Tuning a minibinder against a bacterial glycosyl transferase domain protein

The target is a glycosyl transferase family 1 domain-containing protein from Enterobacteriaceae, and the sequence used here may be just one domain of it. The site is a mostly helical surface with a few loop residues, mixing hydrophobic side chains, charged groups and accessible backbone.

Target sequence: MAFIGRIRPRSGLEELLKASSIVKTKFPELTVEIIGSGEEPYIKTLKVEYPFANFIGGLYNQEDIISATKGCPIGVYGGDAGLSTVHYMSLGLAAIVHNDLLNHMGPEPSYVRDGYNGILFERNNINDLADKICLLFGNEELTYNLRKNALKTFKELSSPSMAEKLLDIIFNKEVK

Starting 68-residue minibinder: MEEISYIVDIFPREENGKKEWVLKIIEIKNGEEKEVELPFDPREQALKFNESTYRFELKPDGELYPLD

Predicted complex (target, then binder):
Amino acid sequence: MAFIGRIRPRSGLEELLKASSIVKTKFPELTVEIIGSGEEPYIKTLKVEYPFANFIGGLYNQEDIISATKGCPIGVYGGDAGLSTVHYMSLGLAAIVHNDLLNHMGPEPSYVRDGYNGILFERNNINDLADKICLLFGNEELTYNLRKNALKTFKELSSPSMAEKLLDIIFNKEVK
Amino acid sequence: MEEISYIVDIFPREENGKKEWVLKIIEIKNGEEKEVELPFDPREQALKFNESTYRFELKPDGELYPLD
């Protein structure tokens, strides 16, 4: 599974790694690919405590990100998410984000529809996060459908453009 | 003829114990500014953000430029 984003406490990477430790008791072959950068002392602490995690560092071109996430079925955020939600969908990853949709870093986690294109877990509940990861690794058909629908969601978000959608909002809402 | 641009800001706000996303728009036309705030429902408006920023200028060329 993959995490793509800034590495800071609000991103909930530590919470994700705690959940991953639980998941590994049932799925020992679990790999955790971590793409992003942050404060080096914080990252070093996580590397020591969670040696199974693969800290890749920041990747800035699409080809490197695709290569690093190859074979990953899911993209996960243990904390408050934003743009990474849509980034997971663009890569054909099922997104797992917390269910407190109004308290994320951005509006993008609201594009996750539980059981359709991703899975929601209870915010700050490490055991629930682990259960949802185990659910997907234990059910290939569900995971395949979530991934297919995640990519479909990304395609629907991409057209019309954000600028065009904003203009439609501006003109339609101002006519009240 | 006339150049119209918009400053767009999308942010969360809590009001009367309710949290909501807000879409704030400032229309700039001939040096005059007109401001409006609209409720924003991410699932209905389905905006695709390309940056981890939620404040933009929509310039007359029809393109978005991040502000910040």

All structures and outcomes here are computed with a structural model, so they are plausible predictions that no measurement has confirmed.

The binder lays several strands against the target helix carrying M162, L166 and I170, while a long binder loop reaches across to the target's P107, S110 and Y111. Each round mutates the best design so far and is compared with it.

Round 1 is L47→F, and predicted binding is much stronger. In the binder's long loop, leucine contacts the target's M162, K165 and L166, and its backbone hydrogen bonds to target Y111. Phenylalanine keeps all of that and also reaches target I169, while the neighbouring binder A46 settles against Y111. The larger ring probably fills this mostly hydrophobic patch more completely. F47 is carried forward.

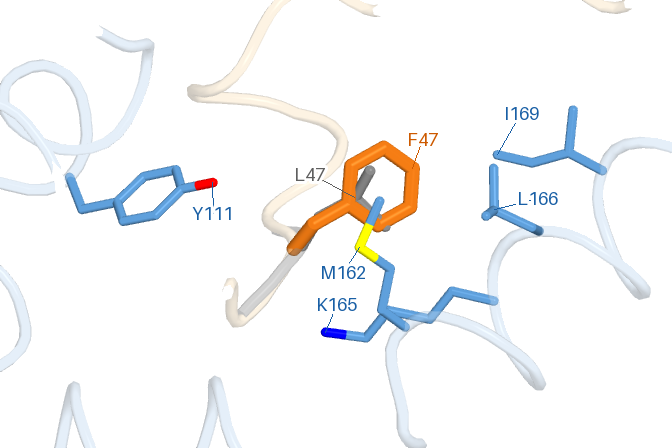
L47→F beside target Y111, M162, K165, L166 and I169, with the old side chain in gray, the new one in orange and target residues in blue. In every panel, a dashed line is a polar contact in that particular model; the discussion ignores those that don't recur across predictions.

Round 2 combines I10→P, L38→M and E51→K, and scores below the best design so far. P10 and M38 turn glancing contacts with target P107 and I169 into real packing, while K51 loses a faint contact with target L83. The binder also shifts, and its L23, I25 and P42 lose target L166, I170 and P107, respectively. Proline lacks the backbone NH used in strand pairing and may distort the first strand, though it is not tested alone. The set is dropped.

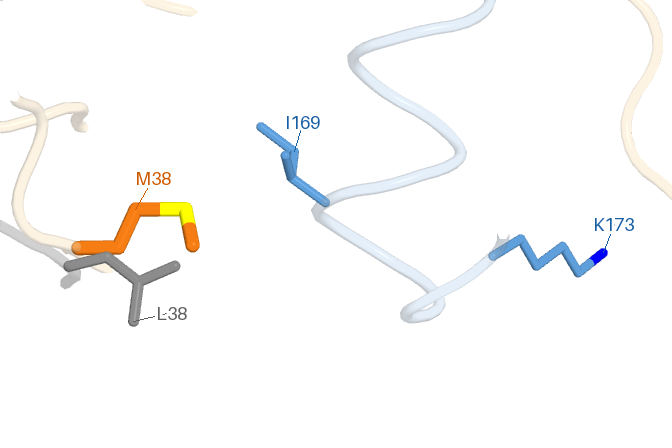
L38→M with target I169 and K173.

Round 3 tries V36→E, R43→L and Y54→I. The predicted effect is strongly negative, and none is kept. Beforehand, binder R43 hydrogen bonds to the backbone of target S110 and V112, and binder Y54 lies over target G106, P107 and E108, hydrogen bonding to the last. Binder V36 has no stable contact. The variant cannot be placed reliably, so its contacts are unknown, but neither leucine nor isoleucine could supply those side-chain hydrogen bonds.

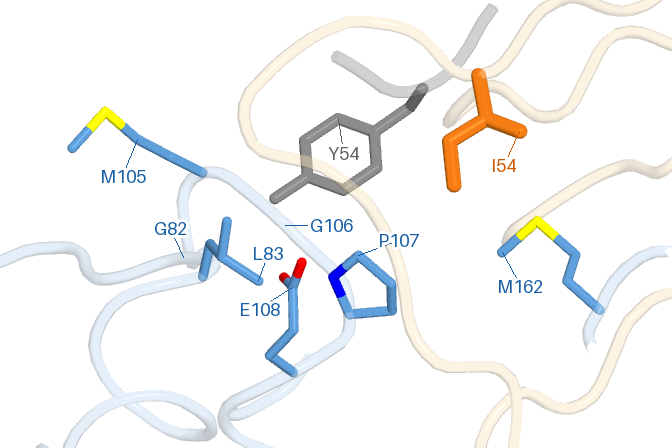
Y54→I with target residues including G106, P107 and E108.

With L23→I, I25→Y and Y54→W in round 4, predicted binding is much weaker. I23 holds target L166 but loses I169, and Y25 meets target I170 as isoleucine does. W54 covers the same residues as tyrosine without the hydrogen bond to target E108, and binder R43 loses its bond to target V112. The added aromatic bulk seems not to make up for these losses, and all three are discarded.

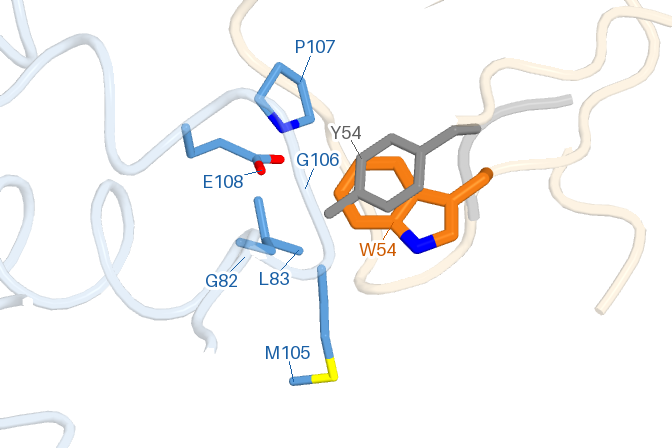
Y54→W near target G82, L83 and M105 through E108.

Round 5 brings P12→K, K48→L and E51→N, and the predicted effect is positive. Where proline only grazes target L102, K12 hydrogen bonds to the backbone of target L102 and H104, despite sitting near the target's positively charged R10. L48 keeps the lysine's contacts with target F154, L157 and S158 and adds V86, a largely nonpolar setting that should suit leucine. Binder position 51 stays marginal. Either K12 or L48 could explain the gain, and all three mutations are carried forward.

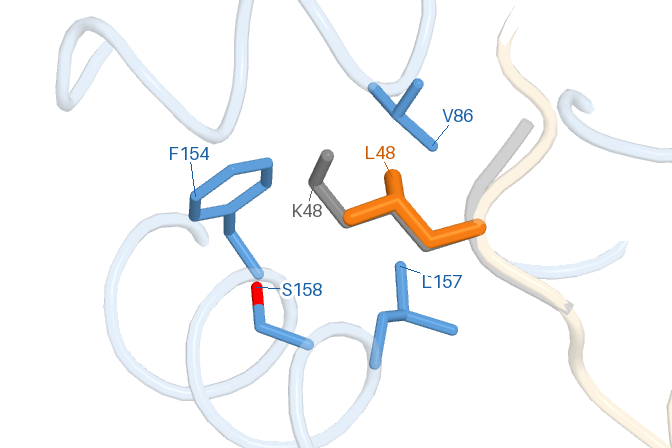
K48→L with target V86, F154, L157 and S158.

Round 6, with P42→D, R43→Q and F49→Y, scores far below the best design so far and is dropped. All three sit in the binder's long loop, where P42 touches target P107 and S110, R43 engages target L101, S110 and R113, and F49 rests against target P107, E108 and M162. The model finds no dependable placement for the variant. Putting a charge and a hydroxyl into packed positions may be costly, as may shortening the arginine, but these causes cannot be separated.

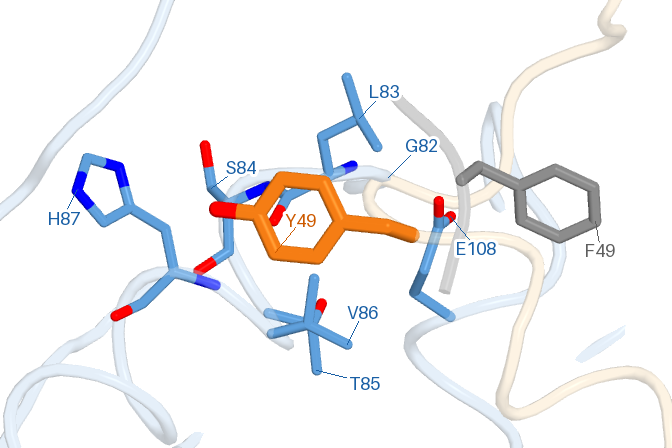
F49→Y laid onto the earlier design's pose, with target G82 through H87 and E108.

In round 7, E20→Q, F56→Y and L64→I leave predicted binding about the same. Binder position 20 has no lasting contact either way. Y56 keeps target M162 but loses L166, and I64 keeps target A163 but loses M162. Meanwhile binder L23 and F47 pick up target I169, which may offset those losses. The best design so far stays as it is.

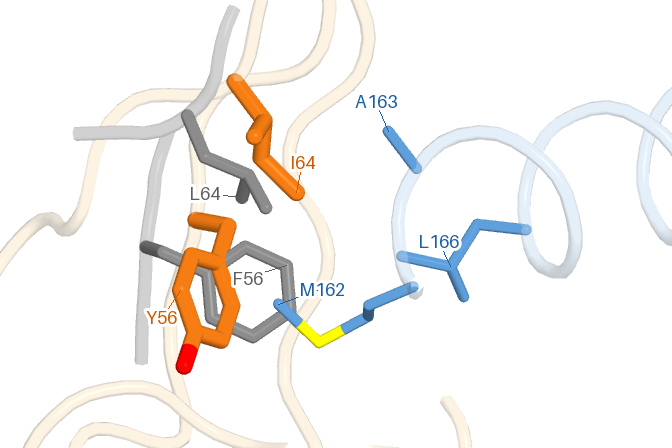
L64→I and F56→Y with target M162, A163 and L166.

Round 8 is the reversion F47→L, and its predicted effect is strongly negative. Leucine retains the backbone hydrogen bond to target Y111 and the contacts with target M162 and K165, but no longer reaches L166. Binder L58 loses that same target residue. Since the hydrogen bond survives, the difference probably lies in hydrophobic packing. F47 stays.

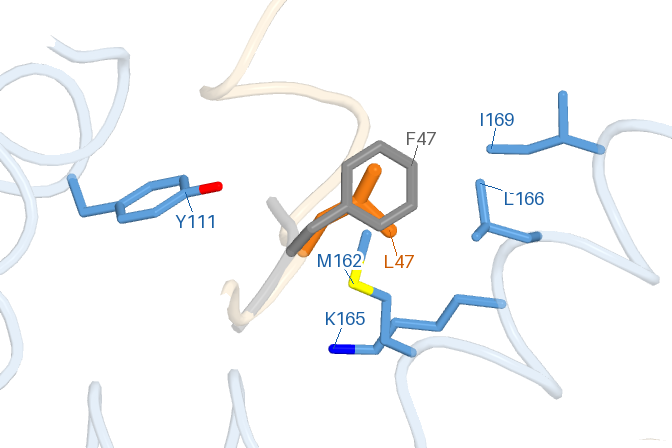
F47→L with target Y111, M162, K165, L166 and I169.

Round 9 tests F40→A alone. Predicted binding is weaker, so F40 is retained. The ring lies against target P107, which alanine cannot reach, and nearby binder P42 also comes away from target P107 and S110. This suggests that F40 helps hold the loop in shape for its neighbours.

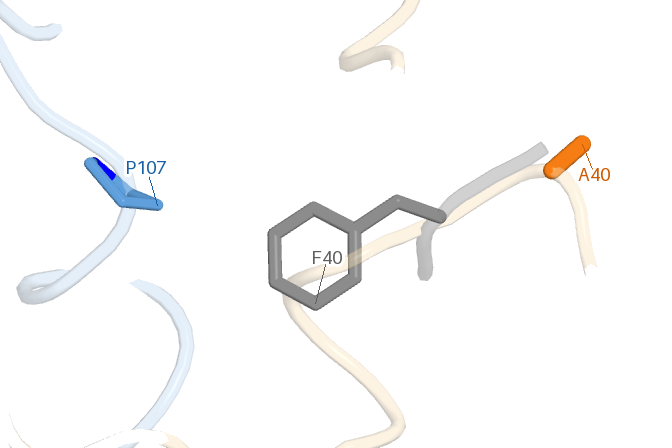
F40→A with target P107.

K19→G, in round 10, scores far below the best design so far. From the binder's second strand, lysine leans on target L102 and hydrogen bonds to target N103. Glycine leaves only a trace of the L102 contact, and binder R43 loses its packing and hydrogen bond with target R113. Losing the side chain is the likely cause, and glycine's flexibility may also loosen the strand. K19 stays.

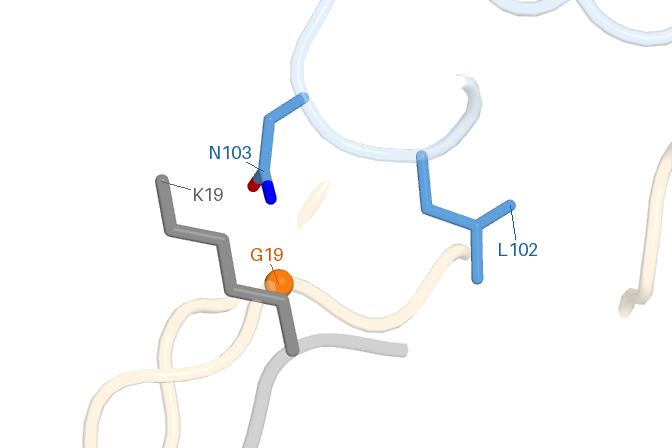
K19→G with target L102 and N103.

Round 11 makes V36→A, F56→I and L64→I, with a negative predicted effect. A36 only brushes target E174, and I64 preserves the contacts with target M162 and A163. The clearest loss is at binder position 56, where isoleucine hardly reaches target M162 and L166, both of which the ring contacts. That makes it the main suspect, although it is not isolated. None is kept.

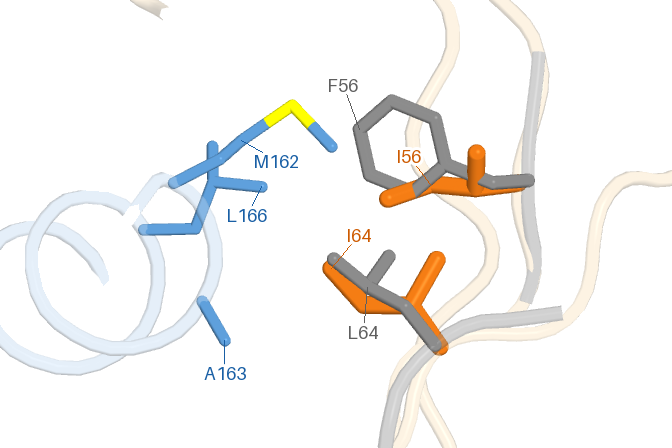
L64→I and F56→I with target M162, A163 and L166.

For V8→I, L23→R and L64→Y in round 12, predicted binding is much weaker, and the set is dropped. Binder V8 and L23 both sit against target L166, and binder L64 against target M162 and A163. The variant's position is too uncertain to read new contacts. Arginine would bring a charge to a hydrophobic patch and tyrosine might crowd the helix, but both ideas are inferences from the earlier structure.

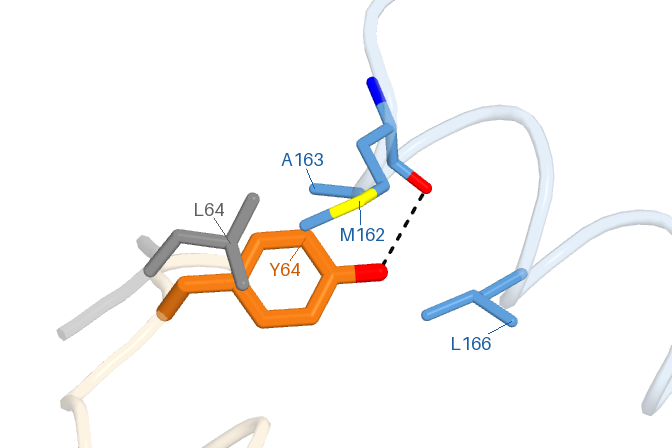
L64→Y with target M162, A163 and L166.

Round 13 introduces P42→R, F47→Y and L64→A, and scores far below the best design so far. No trustworthy arrangement emerges here either. The mutations alter three packing points at once: binder P42 on target P107 and S110, binder F47 on target M162, K165 and L166, and binder L64 on target M162 and A163. A looser loop, a buried hydroxyl or lost nonpolar surface could each contribute. All are discarded.

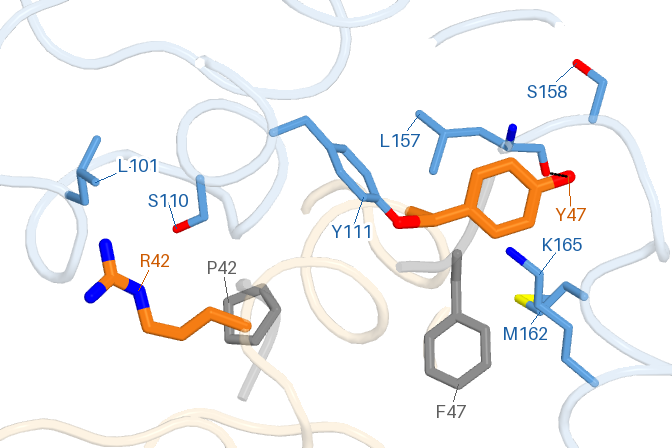
F47→Y and P42→R with target residues including S110, Y111, M162 and K165.

Round 14 is Y54→F, F56→M and L64→V. The predicted effect is negative, and nothing is carried forward. Without the hydroxyl, F54 has no hydrogen bond to target E108 and contacts only P107. M56 maintains target M162 and L166, while the shorter V64 gives up target A163. The losses at binder positions 54 and 64 are both plausible explanations.

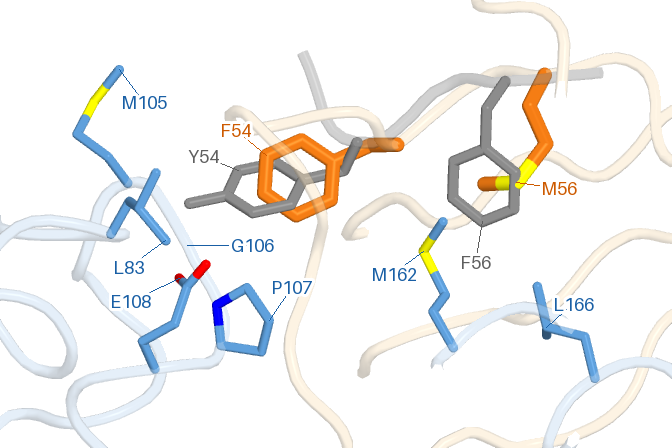
Y54→F and F56→M with target residues including P107, E108, M162 and L166.

Round 15 combines A46→P, F56→Y and Y65→K, and predicted binding is stronger. P46 keeps alanine's contact with target Y111 and its backbone hydrogen bond to target K165, and adds target L157. Proline may also steady the loop in its bound shape. Y56 holds target M162 but loses L166, and binder position 65 makes no consistent contact before or after. The contacts point toward P46, but the gain can only be assigned to the group, and all three are kept.

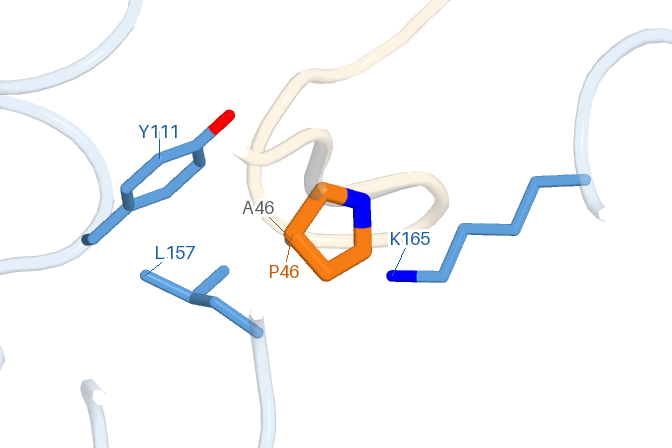
A46→P with target Y111, L157 and K165.

In round 16, L38→H, L48→Y and Y54→W have a strongly negative predicted effect and are dropped. H38 trades target K173 for I169. Y48 still meets target V86, F154 and L157 but loses S158, perhaps because the ring fits less neatly. W54 loses both packing and hydrogen bonding with target E108, and binder F49 loses its contact with that glutamate too.

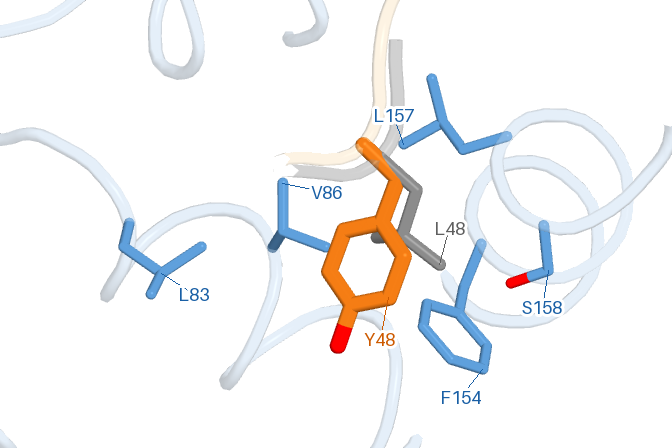
L48→Y with target L83, V86, F154, L157 and S158.

Round 17 applies F47→L to the updated design, and predicted binding is weaker. As in round 8, leucine keeps target Y111, M162 and K165 but misses L166. Binder L48 also loses target V86, and binder Y54 loses target G106. The penalty is smaller this time, for reasons the contacts do not show. F47 is retained.

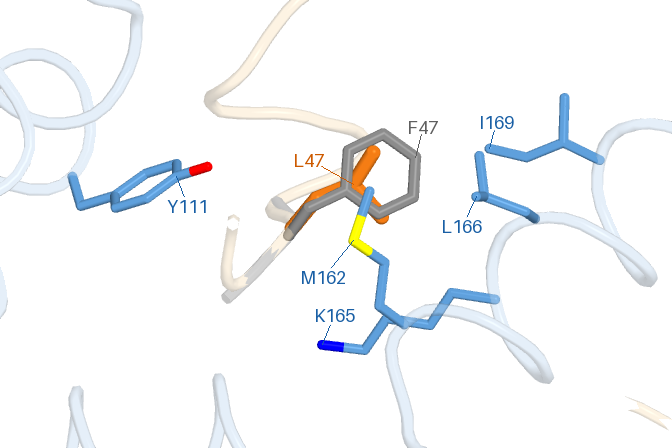
F47→L beside target Y111, M162, K165, L166 and I169.

The best design overall comes from round 15, and its predicted binding is much stronger than that of the start, with a confidently modelled interface. It carries P12→K, A46→P, L47→F, K48→L, E51→N, F56→Y and Y65→K.

Final sequence: MEEISYIVDIFKREENGKKEWVLKIIEIKNGEEKEVELPFDPREQPFLFNNSTYRYELKPDGELKPLD

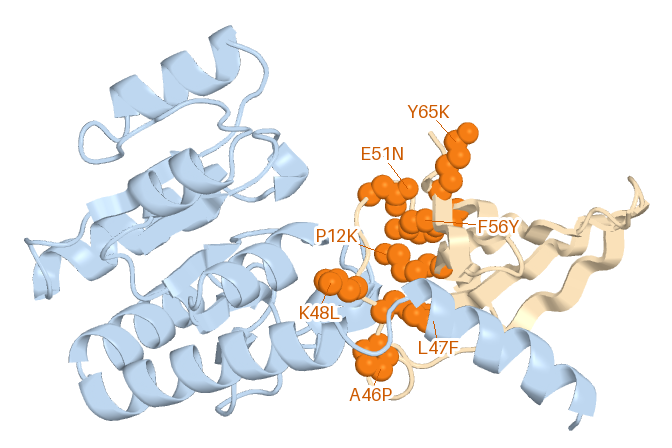
The whole final complex, with the target in pale blue, the binder in pale orange and side chains that differ from the start as orange spheres.

Against this target, the predictions favor a binder loop with closely fitted hydrophobic side chains. The best-supported choice is phenylalanine over leucine at position 47, facing target M162, K165 and L166. Proline at 46 and leucine at 48 extend that surface across target Y111, L157, F154 and V86, though each arrives with other mutations. On the binder's strands, the favored pattern is nonpolar residues at 8, 23, 58 and 64 along the target helix, with phenylalanine or tyrosine at 56. Binder F40 is preferred to alanine, even though it is not among the final design's direct contacts.

Around that core, the predictions favor side chains that can reach specific hydrogen bond partners: binder K19 to target N103, binder K12 and R43 to target backbone, and binder Y54 to target E108. Only K19 is tested alone, but every set that replaces R43 or Y54 fares worse. They argue against stripping the side chains at binder positions 19 and 40 or shrinking the one at 47 and, more tentatively, against proline at strand position 10 or charged residues at the packed positions 23 and 42.